Side-chain replacements in an antibody Fv against a DUF6429 protein

The target is a DUF6429 domain-containing protein from Pseudomonadota.

Target sequence: MDPKPPVDTDRIDDAALALLLLGVWQKDPFSRALRTWKSFDWGVMNRLHEKGLIDDPVSKAKSVWLTEDGVKRAEAVFDELFRRA

Starting Fv, numbered sequentially along each chain: VH: EVQLQESGPSLVKPSQTLSLTCSVTGDSITEDYWSWIRKFPGNKLEYMGYISDEGKTLYHPSLKSRISITRDTSKNQYYLQLNSVTTEDTATYYCASERNAVWGAGTTVTVSS VL: DIVLTQSPATLSVTPGDSVSLSCRASQSVELYLHWYQQKSHESPRLLIKYTSFLQSGIPSRFSGSGSGTDFTLSINSVETEDFGMYFCQQIFSVAYTFGGGTKLEIK

Structure prediction before any mutation:
């Protein structure tokens, strides 16, 4: 049995970012930022924050803001991976 | 399970203040955005505004001079106050949870002398 | 205010038909458009959020598409429970607005 290749965390983070769109429930009234449920493990969420795609996920709130860059990236990845041709 | 219930008067005289209460069960009002929406005769919907999880408000600009949305976290309630009403404010008023996408059943308010 | 124009005003169909409801915005709202259903004597129910995302609990026969100024709500194989009013809402500007609605009724 061949060993499994290393995990591609950038592809994981993109998939998680796109799936965060499913939980969106609020838009900032003055920007394109969207607010969604925290849905993934802290490793993914922290990397998305380090990439500037979500606000700091470390808080008592059950939700997090996708930044404007995060929304743009999430929509692009969602279109690539999850929309029918 | 989140439930919302509007309460208040069904009849208000012109120039008076309309005051409504939304009672929330199944969730804390500090965890969501809470809105008021009204439906006029003729099926026209109007978004009136919200109070955020942090207690900040956003009001529709056409109402900004007359509207106030407040909350009482100890009672798990939030409120609509609309000043100086006219017959054009006759509508069914709904409270709603933005995060849960749940609306109350609505309460019909008639503004008439 | 951004005006949302829904067409047709009334759509008469037989259960099992597939239908499309139109919402047109007076200026671009990008993807910030929601669809609601309101049946007689009920409160509105969110169907589709942000143009194309199906709200939890909504049947998959509902779908949304579009961007900018032109948006469509599609119902594949209309069921008797689907008759009622349908509204679009934009949340692009701080002055959120609703369309005038489309009545879906039995033919």
């Amino acid at each position: 049995m061949d060993p499994k290749p290393p995990v591609d965390t950038d592809r994981i983070d993109d998939a998680a970012l796109a799936l965060l769109l499913l939980g969106v429930w609020q838009k900032d009234p003055f920007s394109r930022a969207l607010r969604t449920w925290k849905s993934f493990d802290w490793g993914v969420m922290n990397r998305l924050h380090e990439k500037g795609l979500i606000d700091d996920p470390v808080s008592k709130a059950k939700s997090v803001w996708l930044t404007e860059d995060g929304v743009k990236r999430a929509e692009a990845v969602f279109d690539e991976l999850f929309r029918r041709a | 399970e989140v439930q919302l219930q509007e309460s208040g008067p069904s009849l208000v005289k012109p120039s008076q203040t309309l005051s409504l209460t939304c009672s929330v069960t199944g969730d804390s009002i500090t965890e969501d955005y809470w809105s008021w929406i009204r439906k006029f005769p003729g099926n026209k919907l109007e978004y009136m505004g919200y109070i955020s999880d942090e207690g900040k408000t956003l009001y529709h600009p056409s109402l900004k001079s007359r509207i106030s949305i407040t909350r009482d976290t100890s009672k798990n309630q939030y409120y609509l106050q609309l000043n100086s009403v006219t017959t054009e404010d006759t509508a069914t008023y709904y409270c709603a949870s933005e995060r849960n996408a749940v609306w109350g059943a609505g309460t019909t308010v008639t503004v008439s002398s | 205010d951004i005006v949302l124009t829904q067409s047709p005003a009334t759509l008469s169909v037989t259960p099992g038909d597939s239908v499309s409801l139109s919402c047109r915005a007076s200026q671009s709202v990008e993807l910030y458009l929601h669809w609601y259903q309101q049946k007689s004597h009920e409160s509105p129910r969110l169907l589709i959020k942000y143009t194309s995302f199906l709200q939890s609990g909504i049947p998959s026969r509902f779908s949304g598409s579009g961007s900018g100024t032109d948006f469509t709500l599609s119902i594949n194989s209309v069921e008797t429970e689907d008759f009622g009013m349908y509204f679009c809402q934009q949340i692009f500007s701080v002055a959120y607005t609703f369309g005038g609605g489309t009545k879906l009724e039995i033919k």

All structures and effects below are computational, so each outcome reflects a prediction and not an assay.

Step 1. VL L31->I + VL F92->W is predicted to be tolerated. Either side chain at VL 31, in CDR-L1, only grazes target E75. In CDR-L3, VL 92 trades a backbone hydrogen bond to target K27 for packing against target R32, perhaps an even exchange. The starting design remains the parent sequence.

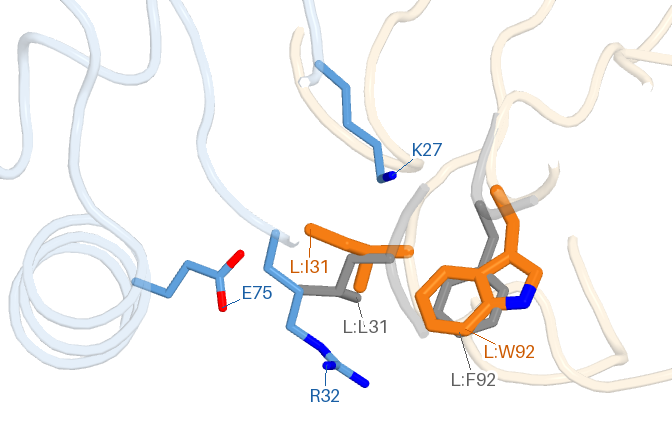
VL F92->W + VL L31->I near target K27, R32 and E75, with old side chains gray, new ones orange and target residues blue. In every panel, a dashed line is a polar contact in that particular model; some don't hold up in repeat predictions, and the text doesn't count them.

Step 2. With VH D53->F + VH R99->I + VL Y50->F, predicted affinity decreases sharply. In CDR-H2, VH F53 can lie against target R35 but cannot form the aspartate's salt bridge. VH I99 in CDR-H3 still meets target W25 and W37, and VL F50 in CDR-L2 still meets target V24 and L34. Since this packing survives, lost polar groups are a plausible cause. The parent sequence stays.

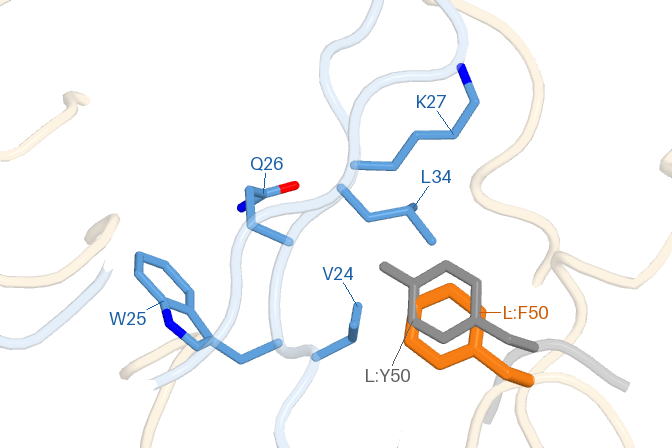
VL Y50->F beside target V24, W25, K27 and L34.

Step 3. VL Y50->D + VL F53->W + VL Y96->E is predicted to be severely damaging, and the variant cannot be placed reliably on the target. In the parent sequence, which is retained, VL Y50 covers target V24 and L34, while its CDR-L2 neighbor VL F53 covers target L21, L22 and F78. Charge and extra bulk may suit these hydrophobic surfaces poorly. VL Y96 in CDR-L3 had only marginal contact.

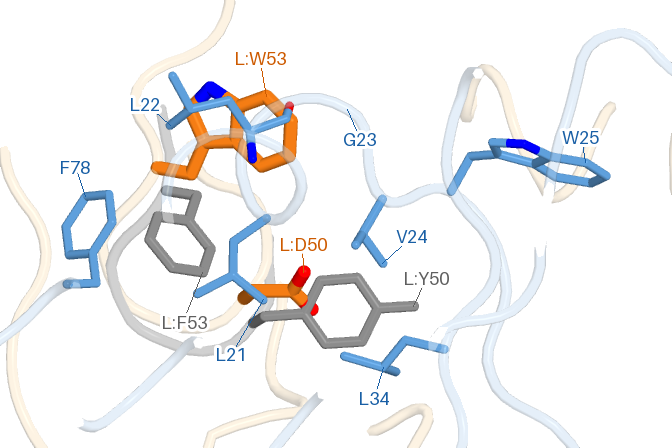
VL F53->W + VL Y50->D overlaid on the parent's pose, near target L21, L22, V24, L34 and F78.

Step 4. VH E98->N + VH R99->E + VL Y32->F is predicted to improve binding. In CDR-H3, VH 98 switches from packing on target W25 to hydrogen bonding with target Q26. VH E99 keeps the contacts with target W25 and W37, adding a hydrogen bond to W37 and a salt bridge to target K62. In CDR-L1, VL F32 reaches target R32 as well as K27. Any of these could contribute, and all three replacements enter the parent sequence.

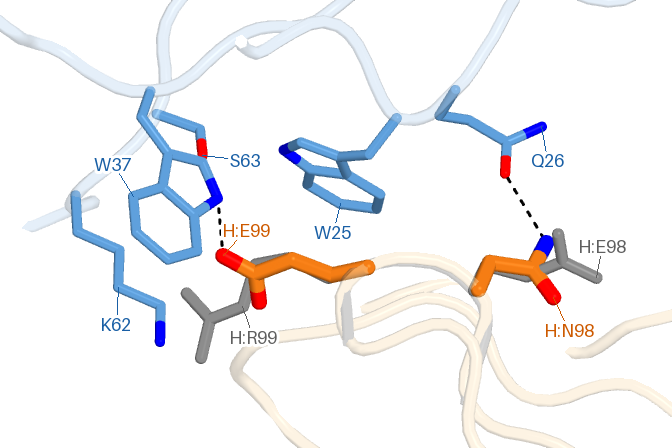
VH R99->E + VH E98->N among target W25, Q26, W37 and K62.

Step 5. Predicted binding is weaker with VL F53->Y + VL Y96->R. VL Y53 still contacts target L21, L22 and F78, but brings a hydroxyl to a nonpolar patch. VL R96 brings positive charge to the vicinity of target K27. Either might be unfavorable, and VL S52 also loses its hydrogen bond to target R83. Neither replacement is kept.

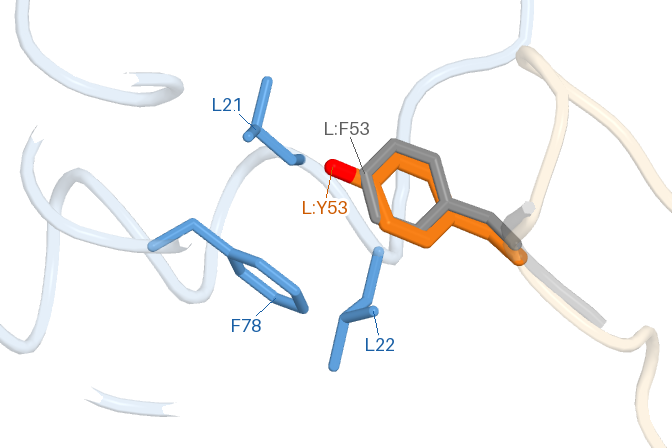
VL F53->Y against target L21, L22 and F78.

Step 6. VH N98->A + VL E30->F is expected to reduce affinity greatly, leaving no dependable model of the complex. Alanine cannot supply the side-chain hydrogen bond from VH N98 to target Q26, and phenylalanine cannot replace the salt bridge from VL E30, in CDR-L1, to target R32. Their separate costs are unknown. The parent sequence is unchanged.

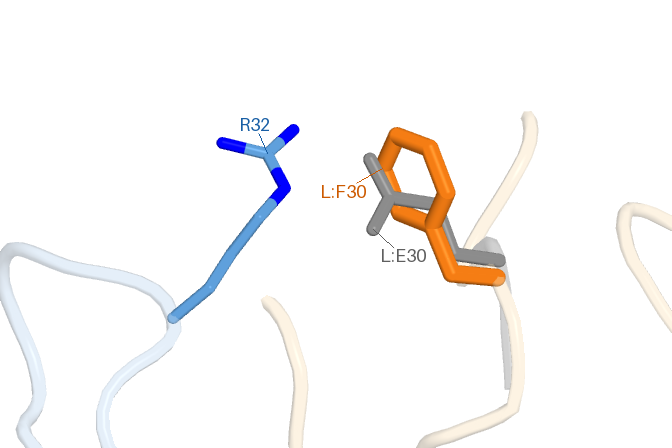
VL E30->F overlaid on the parent's pose, beside target R32.

Step 7. VH E31->H + VH Y33->P + VH Y50->R is predicted to impair binding severely, and the binding mode becomes uncertain. In the parent sequence, VH Y33 in CDR-H1 rests on target W25 and Q26, whereas VH E31 and VH Y50, in CDR-H2, only skim the surface. Proline removes the aromatic ring and constrains the backbone, making it a reasonable suspect. The variant is discarded.

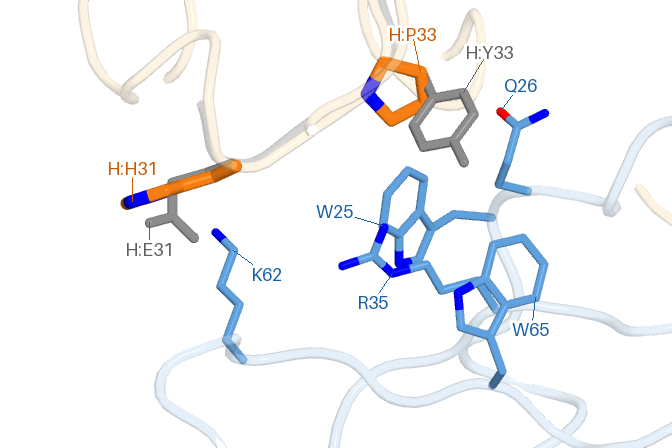
VH Y33->P + VH E31->H overlaid on the parent's pose, near target W25, Q26 and K62.

Step 8. For VH E31->W + VH D53->T, predicted affinity decreases. The large VH W31 merely brushes target K62, and VH T53 loses the salt bridge to target R35 without finding another stable partner. VL S52 also releases target R83. New contacts from VL F32 to target L34 and VL Y96 to target Q26 apparently do not compensate, so the parent sequence stands.

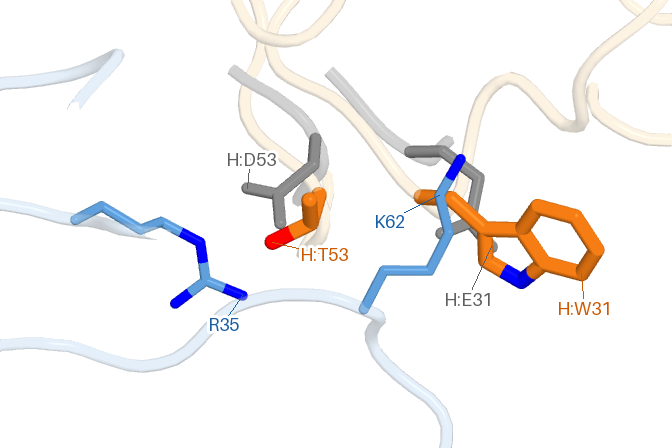
VH E31->W + VH D53->T near target R35 and K62.

Step 9. VH Y50->K + VH D53->T + VH E99->K is predicted to be highly damaging. The bridge to target R35 disappears again. VH K99 still packs on target W25 and W37 but lacks the glutamate's bonds to target W37 and K62, and VH K50 sits loosely near target K27. Together the replacements make the binder more positive opposite basic target residues, which may explain the result. None is carried forward.

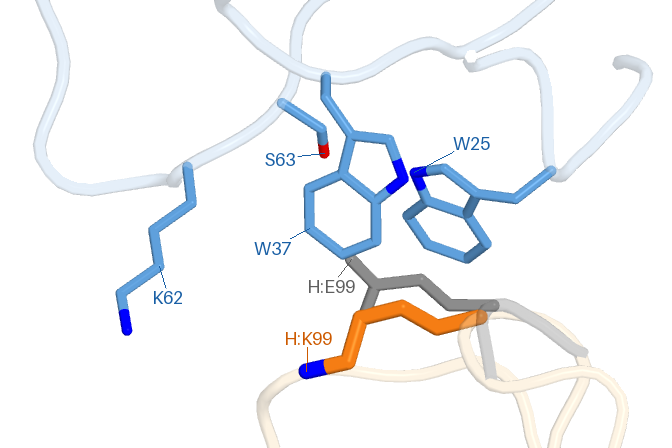
VH E99->K near target W25, W37 and K62.

Step 10. Predicted binding is much weaker with VH Y50->F + VL E30->R. VH F50 gains packing on target P29. VL R30 finds a salt bridge with target E75, but now lies beside the like-charged target R32, the glutamate's former partner. VL F32 shifts from target R32 to L34, and VL S52 loses target R83. Repulsion plausibly outweighs the new contacts, and the parent sequence is retained.

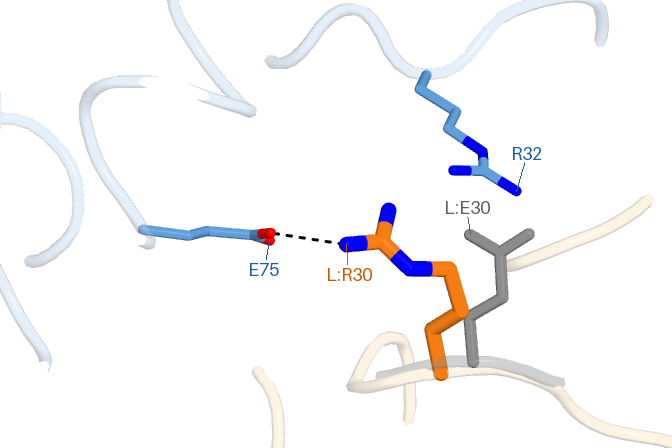
VL E30->R with target R32 and E75.

Step 11. VL K49->W + VL Y50->V is expected to reduce affinity substantially. The framework residue VL K49 had hydrogen bonded to the backbone of target L22 and V24, beside the ring of VL Y50. Both new side chains pack on target W25 instead. VH Y33 leaves target W25 and Q26, and VH D53 loses target R35, suggesting that the original pair helps position the whole Fv. The replacements are dropped.

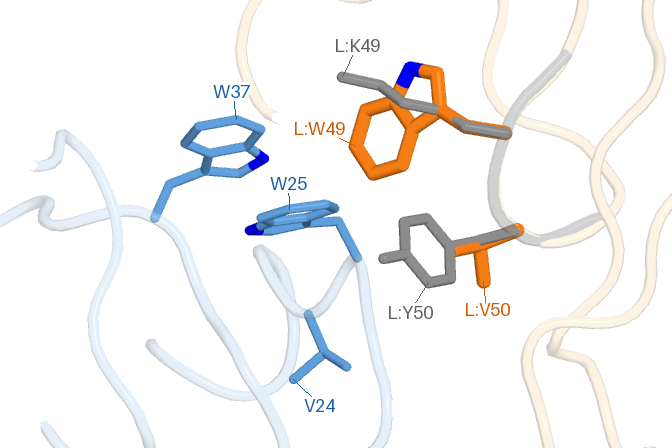
VL K49->W + VL Y50->V near target V24, W25 and W37, with the old binder overlaid on the new pose.

Step 12. VH D27->E + VH N98->D + VH E99->Q leaves predicted affinity about the same. VH 27 in CDR-H1 loses only a faint contact with target K62. VH D98 exchanges the hydrogen bond to target Q26 for packing on W25. VH Q99 gives up the K62 salt bridge but stays against target W25 and W37, hydrogen bonding to W37 and S63. CDR-H3 seems to accept alternative polar arrangements. The parent sequence stays.

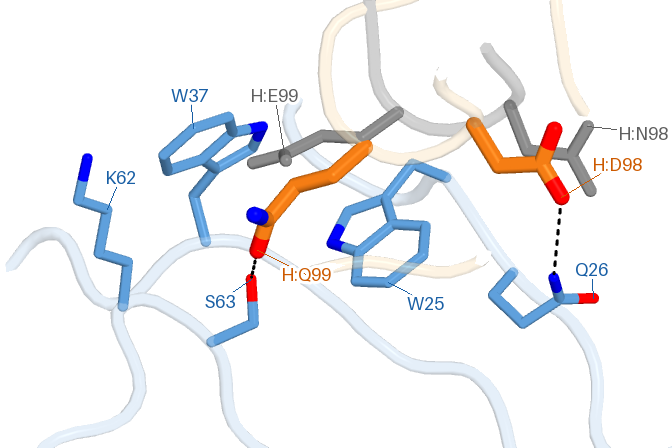
VH E99->Q + VH N98->D among target W25, Q26, W37, K62 and S63.

Step 13. VH E99->R + VL A95->S is predicted to be tolerated. VL 95 in CDR-L3 has no persistent target contact in either form. VH R99 loses the polar bonds to target W37 and K62 but still packs on W25 and W37. Charge at VH 99 therefore appears to matter little, and is unlikely by itself to explain step 4 or step 9. The parent sequence keeps VH E99 and VL A95.

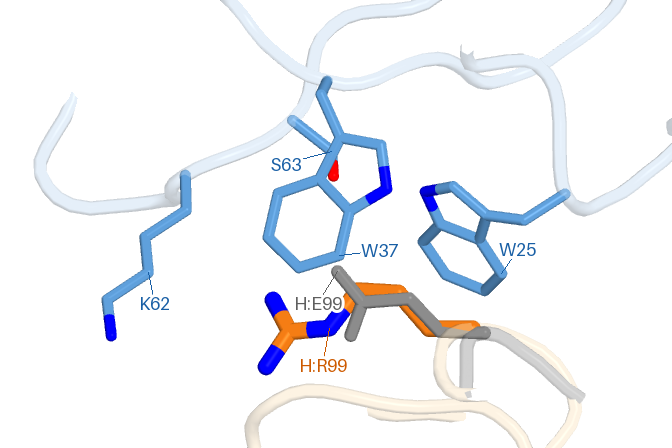
VH E99->R near target W25, W37 and K62.

Step 14. With VH Y50->I + VH E99->G + VL E30->W, predicted affinity falls steeply and no reliable complex emerges. Glycine removes the VH 99 side chain that lay against target W25 and W37, while VL W30 cannot form the salt bridge to target R32. VH I50 also removes a ring near target P29. Any of these losses could matter, and the variant is set aside.

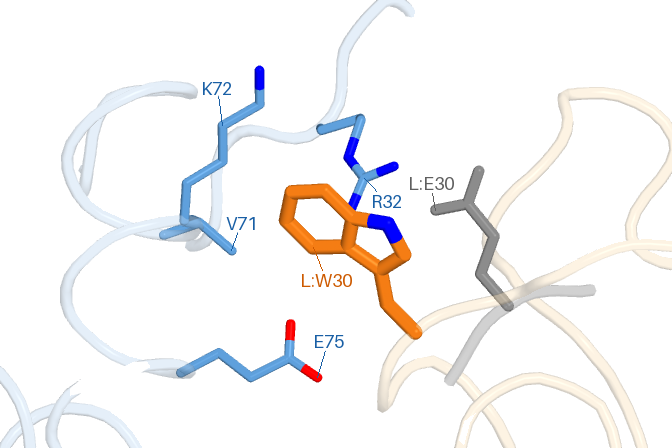
VL E30->W overlaid on the parent's pose, near target R32, K72 and E75.

Step 15. VH D53->G + VL F32->K + VL Y50->H is predicted to impair binding, and the Fv sits differently on the target. VH G53 no longer holds target R35. VL K32 leaves target K27 and R32 to form a salt bridge with target D28 and pack on W65. VL H50 leaves target V24 and L34 to hydrogen bond with D28. These new pairings seem a poor substitute for the old ones, and the parent sequence remains.

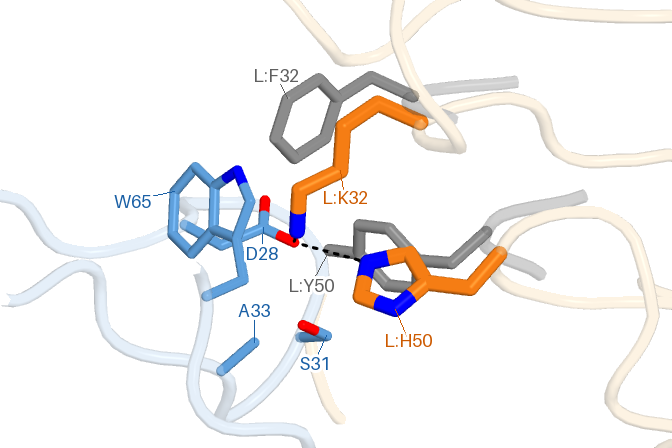
VL Y50->H + VL F32->K near target D28, S31 and W65, with the old binder overlaid on the new pose.

Step 16. VH L58->F + VL S52->R is predicted to be advantageous. In CDR-H2, VH F58 covers target F30 as well as P29, the leucine's partner. In CDR-L2, VL R52 exchanges the serine's hydrogen bond to target R83 for salt bridges with E75 and D79, its long chain lying against F78 on the same target helix. VH Y50 also settles on target P29, and VL I91 gains a backbone hydrogen bond to target K27. Both replacements suit their surroundings, though neither is tested alone, and both are kept.

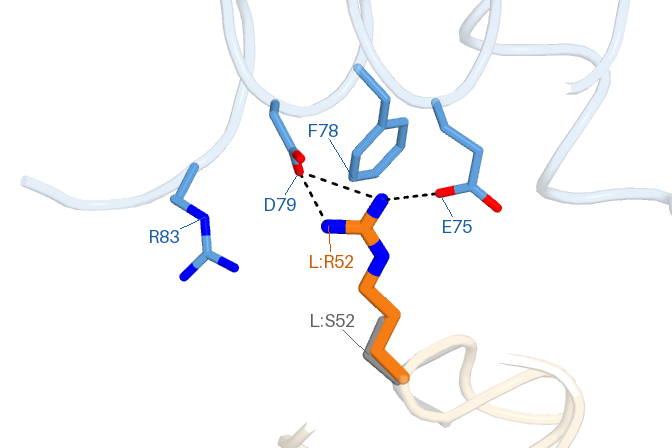
VL S52->R beside target E75, F78, D79 and R83.

The best design carries VH L58->F + VH E98->N + VH R99->E + VL Y32->F + VL S52->R. Its predicted binding is far stronger than that of the starting Fv, and its interface is modelled with confidence.

Final sequence: VH: EVQLQESGPSLVKPSQTLSLTCSVTGDSITEDYWSWIRKFPGNKLEYMGYISDEGKTFYHPSLKSRISITRDTSKNQYYLQLNSVTTEDTATYYCASNENAVWGAGTTVTVSS VL: DIVLTQSPATLSVTPGDSVSLSCRASQSVELFLHWYQQKSHESPRLLIKYTRFLQSGIPSRFSGSGSGTDFTLSINSVETEDFGMYFCQQIFSVAYTFGGGTKLEIK

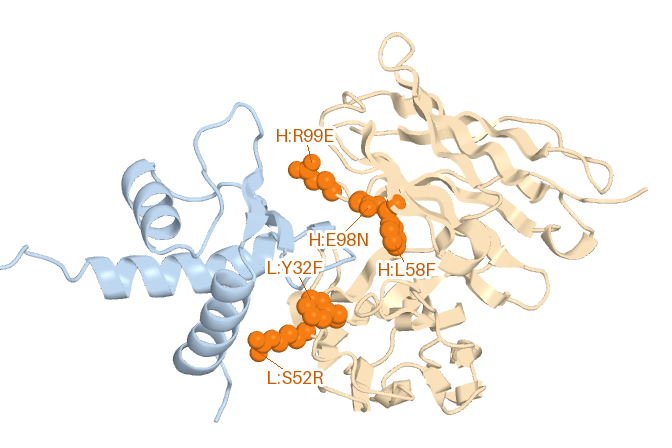
The final complex, with the target pale blue, the binder pale orange and side chains that differ from the start shown as orange spheres.

Against this target, the predictions favor aromatic side chains over the hydrophobic surfaces: VL F53 on target L21, L22 and F78, VL Y50 on V24 and L34, VH Y33 on W25, and VH F58 and VH Y50 on the P29 and F30 loop. VL F32 lies against target K27 and R32. They also favor complementary charges, with VH D53 facing target R35, VL E30 facing R32, and VL R52 facing E75 and D79, while VL K49 bonds to the target backbone. VH 99 appears to need a long polar side chain against target W25 and W37, whatever its charge, and VH 98 accepts asparagine or aspartate.

The predictions disfavor removing the acids at VH 53 and VL 30, placing positive charge beside target R32, or disturbing VL K49, VL F53, VH Y33 and the tyrosine at position 50 of either chain. Because every step combines replacements, these preferences for individual positions remain inferences.